The target was magnesium-dependent phosphatase 1-like isoform X1 from the mealybug Planococcus citri. Its binding site consisted of a helical surface and the adjoining strand and loops, with a mixture of hydrophobic, polar and charged side chains.

Target sequence: MSYNEKLIVFDLDYTLWPLHVDECATPFSTNQQNRAVMDNFGRVCYLYSDTLKILSFLKKKNYTIAIASRAENICGSYQLLQLFGIADYFRYKEIYPGSKVQHFTVLRAKSNVDYKDIIFFDNDGRNIRDVQKLGVNCVLLTEEISFKFILSILNPKKKK

Starting sequence of the 64-residue minibinder: QKEGRMSEERFERAIEFMKRSLSPEELLEAMGSMLRYFKNTGQRELYERLRREKEEYKRRVARR

The predicted pose of the binder on its target:
């Protein structure tokens, strides 16, 4: 079947998980008994409750999914994605400090998807302000991401 | 200006850890992100070291 031509881009910290990777003690690991993901001091790391459901749904619907993150702890970010078992959902991973304008310049080049066909979820208004100037469809998250919210963005309701 | 720059010791530990922890594809992607970071922050020596490491790793993976 055909591909969905849109690119769905997520921030990481406080978008897909309630933590800042740069504030964690790396390396991360899993507890063998309960499979909990932990930082090097034993603090448990979680995904938001709907993160996996959202990613699974987008993949099933043939959306291309990407990451745009400003985390300095690049290694830790990649490790968390792998330990949470979500790394393979993302076709493109742009994880490094700096303005996200650069992240999206790279994402457009790699994906060949025009900015007007990119949807970007981020909890930081500065990132939204900068990236929307490119013509990206930006969505500012003011609360924990939920499956219902994502559906409302991707399938706007029909107006009477 | 030097805030957020990676020390050579921290770099070596991070690379070794990633080689043990990430799949070949994820390692190559993480190296790409780190190269962009070093370029953006003017860390030329680490950029060149990592660029060489990435190319060597790609050749090893290609032989398999």
């Amino acid at each position: 079947m055909s591909y969905n031509e849109k690119l769905i881009v997520f921030d990481l910290d406080y978008t897909l998980w309630p933590l800042h990777v740069d504030e964690c003690a790396t390396p991360f690991s899993t507890n063998q008994q309960n499979r909990a993901v932990m930082d090097n001091f034993g603090r448990v790391c979680y995904l938001y409750s709907d993160t996996l459901k959202i990613l699974s749904f987008l993949k099933k619907k043939n959306y291309t999914i990407a990451i745009a993150s400003r985390a300095e702890n690049i290694c830790g970010s990649y490790q968390l994605l792998q330990l949470f078992g979500i790394a393979d959902y993302f076709r493109y991973k742009e994880i490094y400090p700096g303005s996200k304008v650069q992240h999206f310049t790279v994402l457009r080049a790699k994906s060949n998807v025009d900015y007007k066909d990119i949807i970007f979820f981020d909890n930081d208004g500065r990132n939204i302000r900068d990236v929307q100037k490119l013509g990206v469809n930006c969505v500012l998250l003011t609360e924990e991401i939920s499956f219902k919210f994502i559906l409302s963005i991707l399938n706007p309701k029909k107006k009477k | 200006q030097k805030e957020g720059r990676m020390s050579e010791e921290r770099f070596e530990r991070a690379i070794e850890f990633m080689k043990r922890s990430l799949s070949p594809e994820e390692l190559l992607e993480a190296m790409g992100s780190m190269l962009r970071y070093f370029k953006n922050t003017g860390q030329r020596e680490l950029y060149e070291r990592l660029r060489r490491e990435k190319e060597e790793y790609k050749r090893r993976v290609a032989r398999r």

At the start, the binder's first helix placed Phe17 against target Pro27 and Gln79, and Met18 against target Cys75. Binder Leu22, in the connecting loop, joined Glu29, Ala30 and Ser33 of the second helix around target Tyr78. Farther along that helix, binder Arg36 and Tyr37 reached the target loop containing Tyr96 and Pro97.

Each design was made from the best one so far, called the current lead. All the structures, and every gain, loss or neutral effect described here, were computational estimates rather than measurements.

The first design changed binder Ala14 to Gly, and predicted affinity was essentially unchanged. This position in the first helix only grazed target Cys75, with or without its methyl group, so the group probably contributed little to the interface. The starting design remained the current lead.

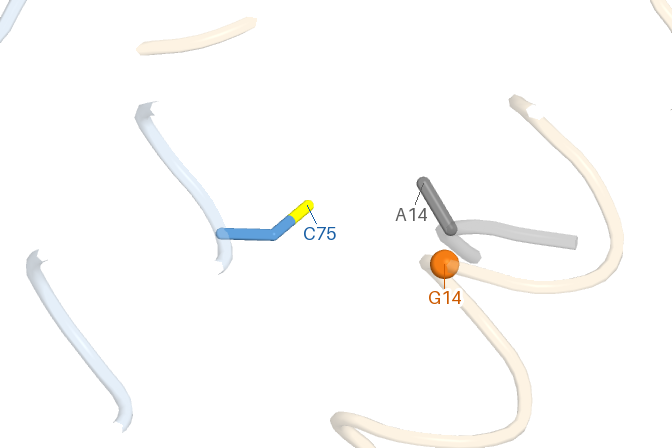
Binder Ala14 to Gly near target Cys75, with the old side chain in gray, the new one in orange and the target's residues in blue. These views use one predicted model apiece and draw its polar contacts as dashes; the description keeps to bonds found in a majority of the models.

Binder Ala14 to Met, combined with Arg36 to Glu, was predicted to weaken binding. Arg36 had formed a salt bridge with target Glu94, hydrogen-bonded to Tyr96 and lain against Tyr96 and Val106. Glutamate is shorter and would bring negative charge toward Glu94, a plausible cost. However, the variant could not be placed reliably on the target, and the effects of the two replacements could not be separated.

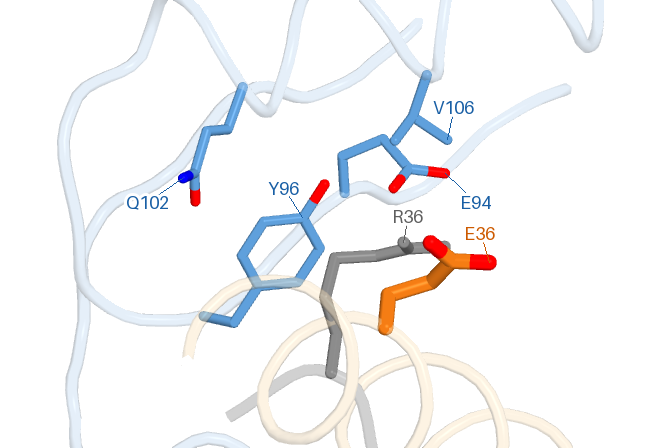
Binder Arg36 to Glu, with target Glu94, Tyr96, Gln102 and Val106.

Pairing binder Gly4 to Arg with Arg36 to Ala was computed to be unfavorable. Gly4, in a loop near the N-terminus, had made no lasting contact with the target, while alanine at position 36 removed most of a well-connected side chain. The latter seemed the likelier cause, although the new binding arrangement was uncertain.

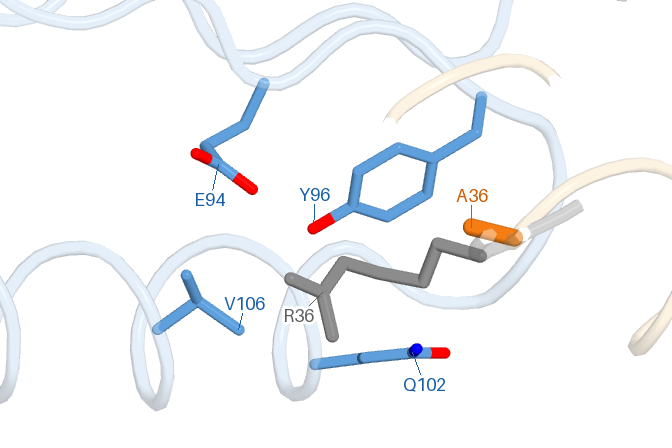
Binder Arg36 to Ala from the paired design, beside target Glu94, Tyr96, Gln102 and Val106.

On its own, binder Arg36 to Ala was predicted to destabilize the complex greatly. No dependable model of the complex emerged, but the loss could now be assigned to position 36. Arginine offers a long chain for packing and a charged tip for polar bonds, and alanine presumably supplied too little of either around target Tyr96.

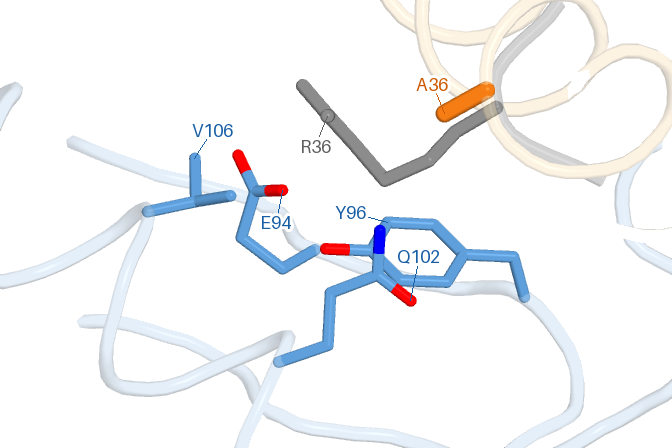
Binder Arg36 to Ala alone, superimposed on the earlier design's pose, with target Glu94, Tyr96, Gln102 and Val106.

When binder Ala30 was changed to Trp, predicted affinity was far lower. The alanine methyl group had rested directly against target Tyr78, whereas the tryptophan variant had no well-defined placement. A small residue at an interface often marks a close approach between two surfaces, and the large indole ring probably did not fit.

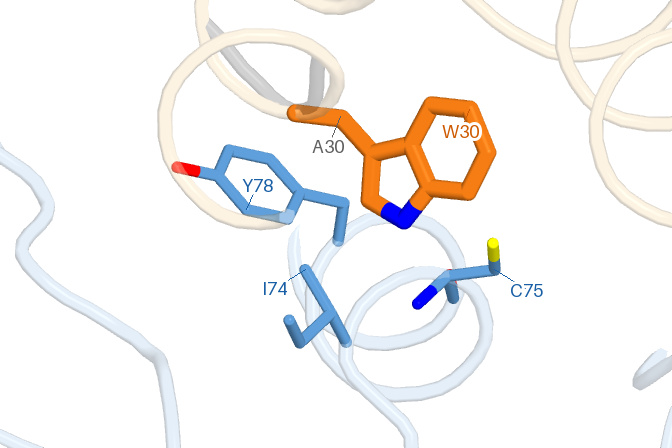
Binder Ala30 to Trp, overlaid on the earlier design's pose, with target Ile74, Cys75 and Tyr78.

The next design combined binder Ala30 to Val with Asn40 to Tyr, and the modelled interface deteriorated sharply. Both replacements added bulk to the second helix, one facing target Tyr78 and the other where asparagine had hydrogen-bonded to target Gln102. Crowding or loss of that bond could have contributed, but the structure was too uncertain to tell.

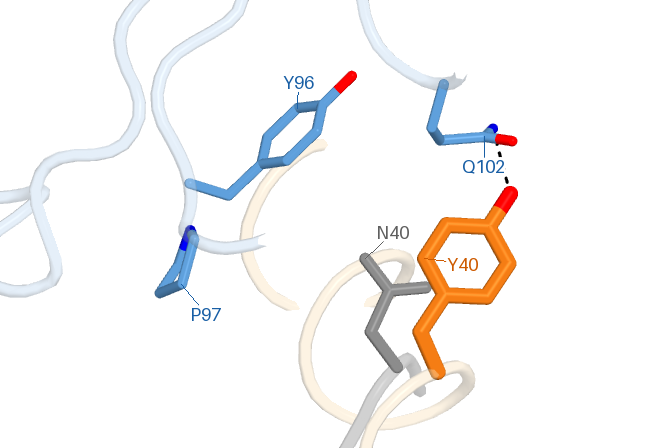
Binder Asn40 to Tyr, with target Tyr96, Pro97 and Gln102.

Binder Glu26 to Tyr was predicted to strengthen binding greatly. Near the start of the second helix, glutamate had formed a salt bridge with target Lys93 but also sat close to the negatively charged Asp88. Tyrosine instead hydrogen-bonded to Asp88 and packed against target Gln82, Ala87 and Asp88. Elsewhere, binder Glu29 gained packing with Lys93, and binder Arg36 lost its salt bridge to target Glu94.

Relief of charge repulsion and the new ring contacts apparently outweighed the lost salt bridges, which illustrated why a charged residue has to be judged against all of its neighbors. This design became the current lead, and Tyr26 was carried forward.

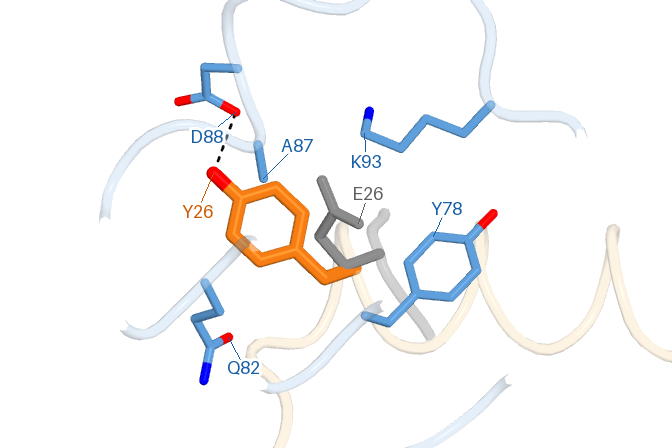
Binder Glu26 to Tyr among target Tyr78, Gln82, Ala87, Asp88 and Lys93.

Binder Ala30 to Glu together with Asn40 to Ala was computed to be strongly unfavorable. The first replacement put a larger, charged group where a methyl had met target Tyr78, and the second removed the amide that had bonded to target Gln102. Burying a carboxylate without a partner is generally costly, but with paired replacements and no trustworthy structure, that explanation remained a conjecture.

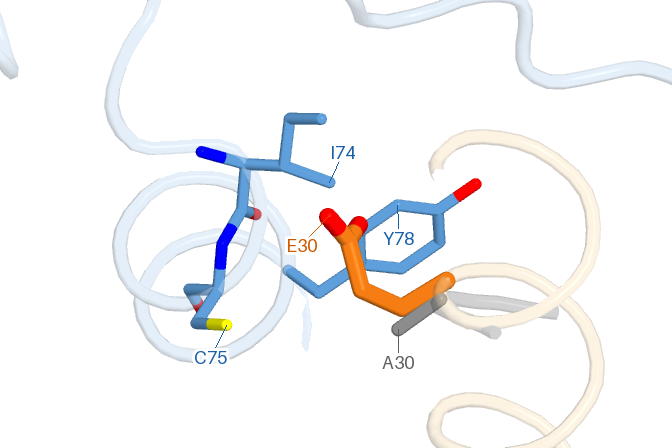
Binder Ala30 to Glu, superimposed on the earlier design's pose, near target Ile74, Cys75 and Tyr78.

With binder Leu22 to Phe and Glu29 to Phe, predicted affinity was lower. Phe22 kept the loop's contacts with target Tyr78 and Gln79 and also reached Gln82. Phe29 still engaged Tyr78 but gave up the packing and salt bridge with target Lys93. Hydrogen bonds from binder Ser21 and Ser23 to Gln82 disappeared, as did that from Tyr26 to target Asp88. Although Tyr26 gained contacts with Tyr78, the gains seemingly did not repay the polar losses.

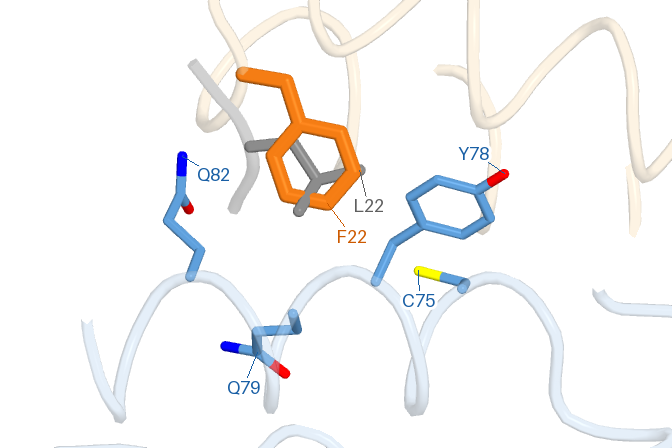
Binder Leu22 to Phe, with target Cys75, Tyr78, Gln79 and Gln82.

Binder Ala30 to Val, this time alone, was predicted to weaken binding. Valine still lay against target Tyr78, and binder Tyr37 gained contact with target Ile74, but binder Tyr26 no longer packed against target Asp88. Even modest extra bulk may have shifted the seating of the helix. Valine's branched side chain also suits a helix less well than alanine does.

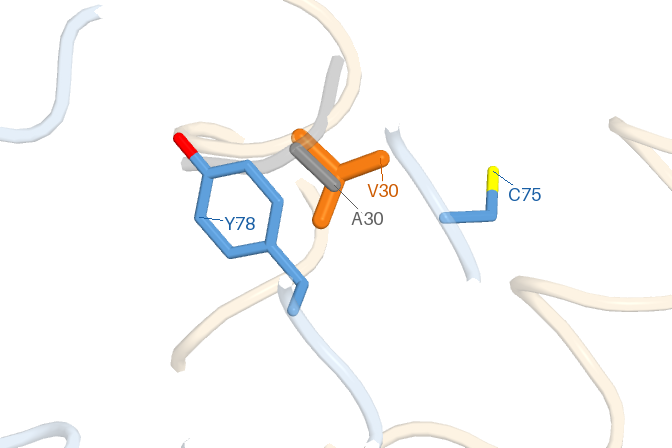
Binder Ala30 to Val beside target Cys75 and Tyr78.

A design carrying binder Met18 to Leu and Ala30 to Arg was predicted to destabilize the complex severely. Met18 had touched target Cys75 and Ala30 had touched target Tyr78, but the new contacts could not be established. The result fitted a shortage of room at position 30, though the part played by Leu18 was unknown.

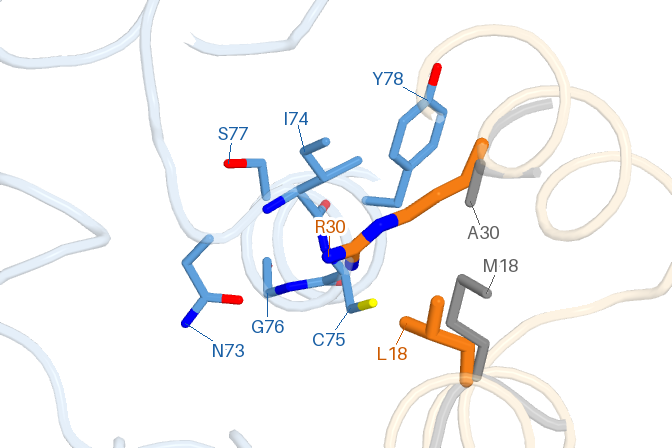
Binder Ala30 to Arg and Met18 to Leu, overlaid on the earlier design's pose, with target residues Asn73 through Tyr78.

After the single replacement of binder Glu29 to Leu, the modelled interface deteriorated greatly. Leucine preserved the backbone hydrogen bond to target Tyr78 and the packing against Tyr78 and Lys93, but it could not form the salt bridge with Lys93. Binder Ser33 and Asn40 gained contacts, while Phe17, Ser21 and Tyr26 lost some. As with phenylalanine earlier, a hydrophobic side chain appeared to be a poor substitute for a negative charge here.

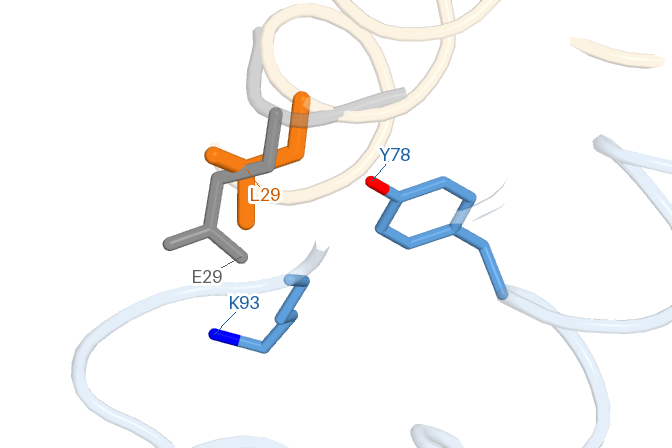
Binder Glu29 to Leu, with target Tyr78 and Lys93.

Binder Glu3 to Pro together with Tyr37 to Trp was computed to be favorable. Glu3, in the N-terminal loop, had no persistent partner, whereas proline settled against target Pro97 and Gly98. In the current lead, Tyr37 had packed only against Pro97, and the larger tryptophan also reached target Glu72 and Ile74. Binder Arg10 gained a salt bridge with Glu72, and Phe17 and Leu22 extended their contacts, although Tyr26, Ser33 and Met34 each lost some packing.

Broader coverage of the surface around target Pro97 probably helped, but neither replacement was tested alone, so neither could be credited separately. This design became the current lead, carrying Pro3 and Trp37 forward with Tyr26.

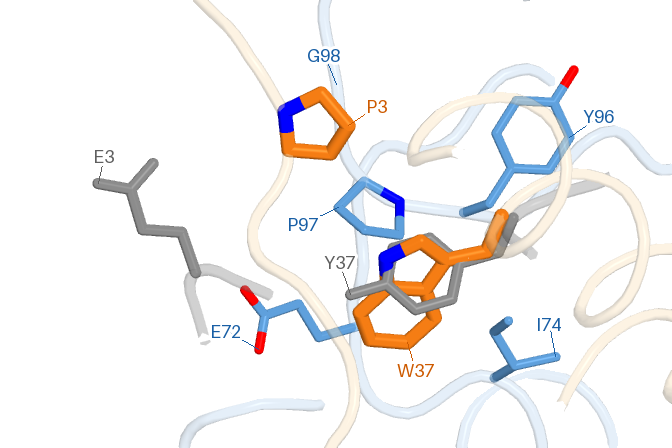
Binder Tyr37 to Trp and Glu3 to Pro, with target Glu72, Ile74, Tyr96, Pro97 and Gly98.

Changing binder Phe17 to Tyr and Leu22 to Arg gave a lower predicted affinity. Phe17 had covered target Thr26, Pro27, Cys75, Gly76 and Gln79. Tyrosine hydrogen-bonded to Gln79 but packed only against Pro27 and Cys75. Arg22 kept none of leucine's contacts with target Cys75, Tyr78 and Gln79, and the flanking serines lost their backbone hydrogen bonds to target Gln82. Thinner packing at either position could have explained the decline.

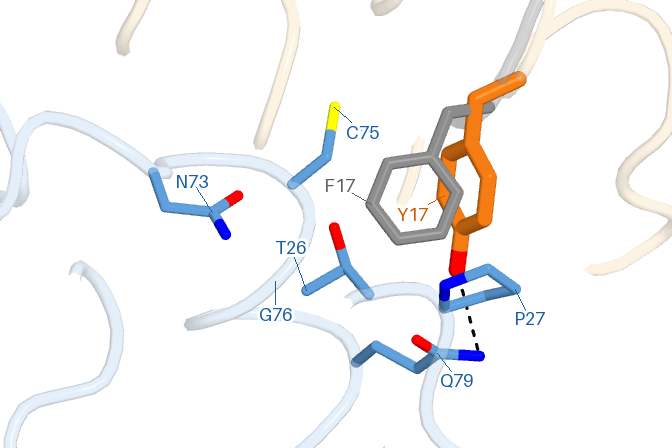
Binder Phe17 to Tyr among target Thr26, Pro27, Asn73, Cys75, Gly76 and Gln79.

Binder Leu22 to Arg by itself was predicted to weaken binding. Arginine again found no stable partner, and binder Ser21 lost its contacts with target Gln79 and Gln82. This replacement was therefore sufficient to cause a loss, which left the effect of Tyr17 unresolved. The patch around target Cys75 and Tyr78 probably suited a hydrophobic side chain better than a charged one that prefers water.

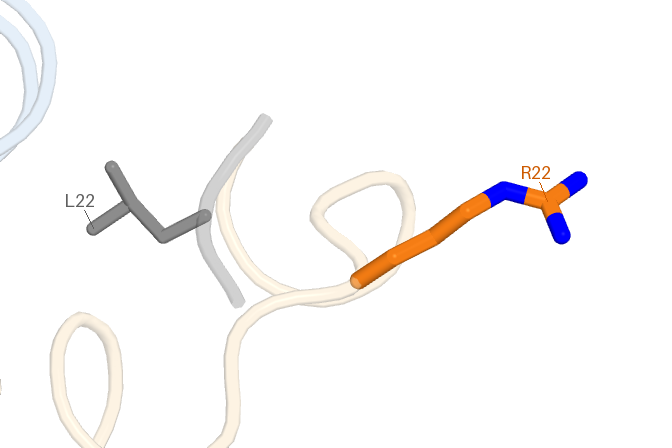
Binder Leu22 to Arg, with the old binder superimposed on the new pose and no target residue near enough to be drawn.

Binder Glu25 to Lys with Ser33 to Asp was computed to be roughly neutral. Both positions lay in the second helix. Lys25 turned a like-charge approach to target Asp88 into a salt bridge. Asp33 kept serine's contact with target Ile74 and its hydrogen bond to Tyr78, packed more widely and bonded to the backbone of target Ile95. However, it also approached the negative target Glu94, and binder Glu29 lost its backbone bond to Tyr78. Gains and costs may have cancelled, and the current lead was retained.

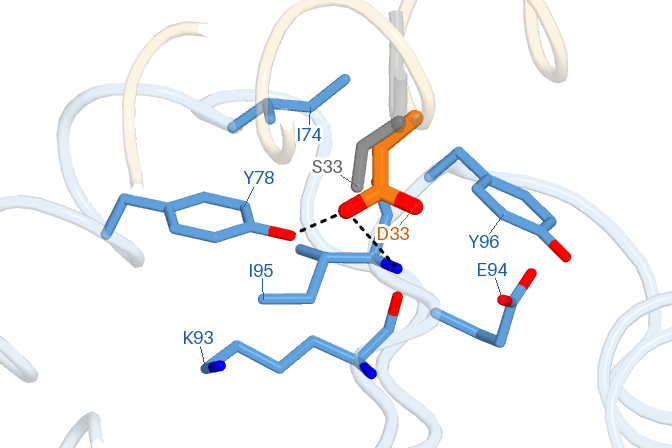
Binder Ser33 to Asp, with target Ile74, Tyr78, Lys93, Glu94, Ile95 and Tyr96.

The best design overall carried Glu3 to Pro, Glu26 to Tyr and Tyr37 to Trp. Its predicted affinity was far higher than that of the starting design, and its interface was modelled with confidence.

Final sequence: QKPGRMSEERFERAIEFMKRSLSPEYLLEAMGSMLRWFKNTGQRELYERLRREKEEYKRRVARR

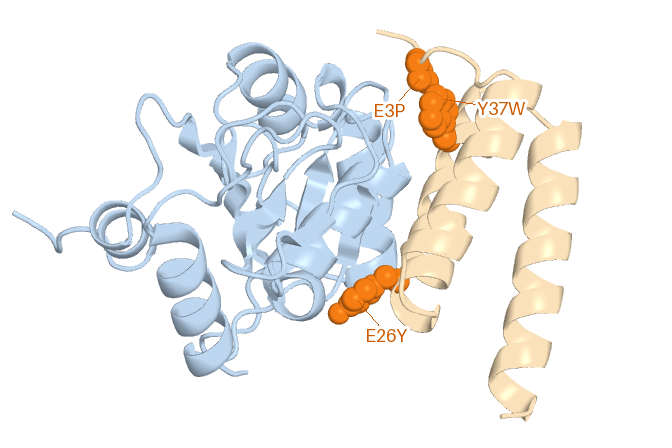
The whole final complex, with the target in pale blue, the binder in pale orange and the side chains that differ from the start as orange spheres.

Taken together, the predictions favored a close fit around target Tyr78, with a small alanine at binder position 30, a hydrophobic leucine at 22 and a glutamate at 29 to pair with target Lys93. They also favored the long arginine at 36 against target Tyr96 and Val106. The clearest gain came from tyrosine at 26, an uncharged ring able to pack against target Gln82 and Ala87 while hydrogen-bonding to Asp88. Proline at 3 and tryptophan at 37 were favored as a pair around target Pro97. Binder Phe17 supplied broad packing near target Pro27, though its contribution was never isolated.

The changes to avoid, by the same predictions, were added bulk at binder position 30, a charged arginine at 22, a hydrophobic replacement for Glu29 and shortening of Arg36. An acidic residue at 26, beside target Asp88, was also less favorable. Additional contacts did not by themselves ensure a higher predicted affinity, so each had to be weighed against the nearby charges and the interactions lost elsewhere.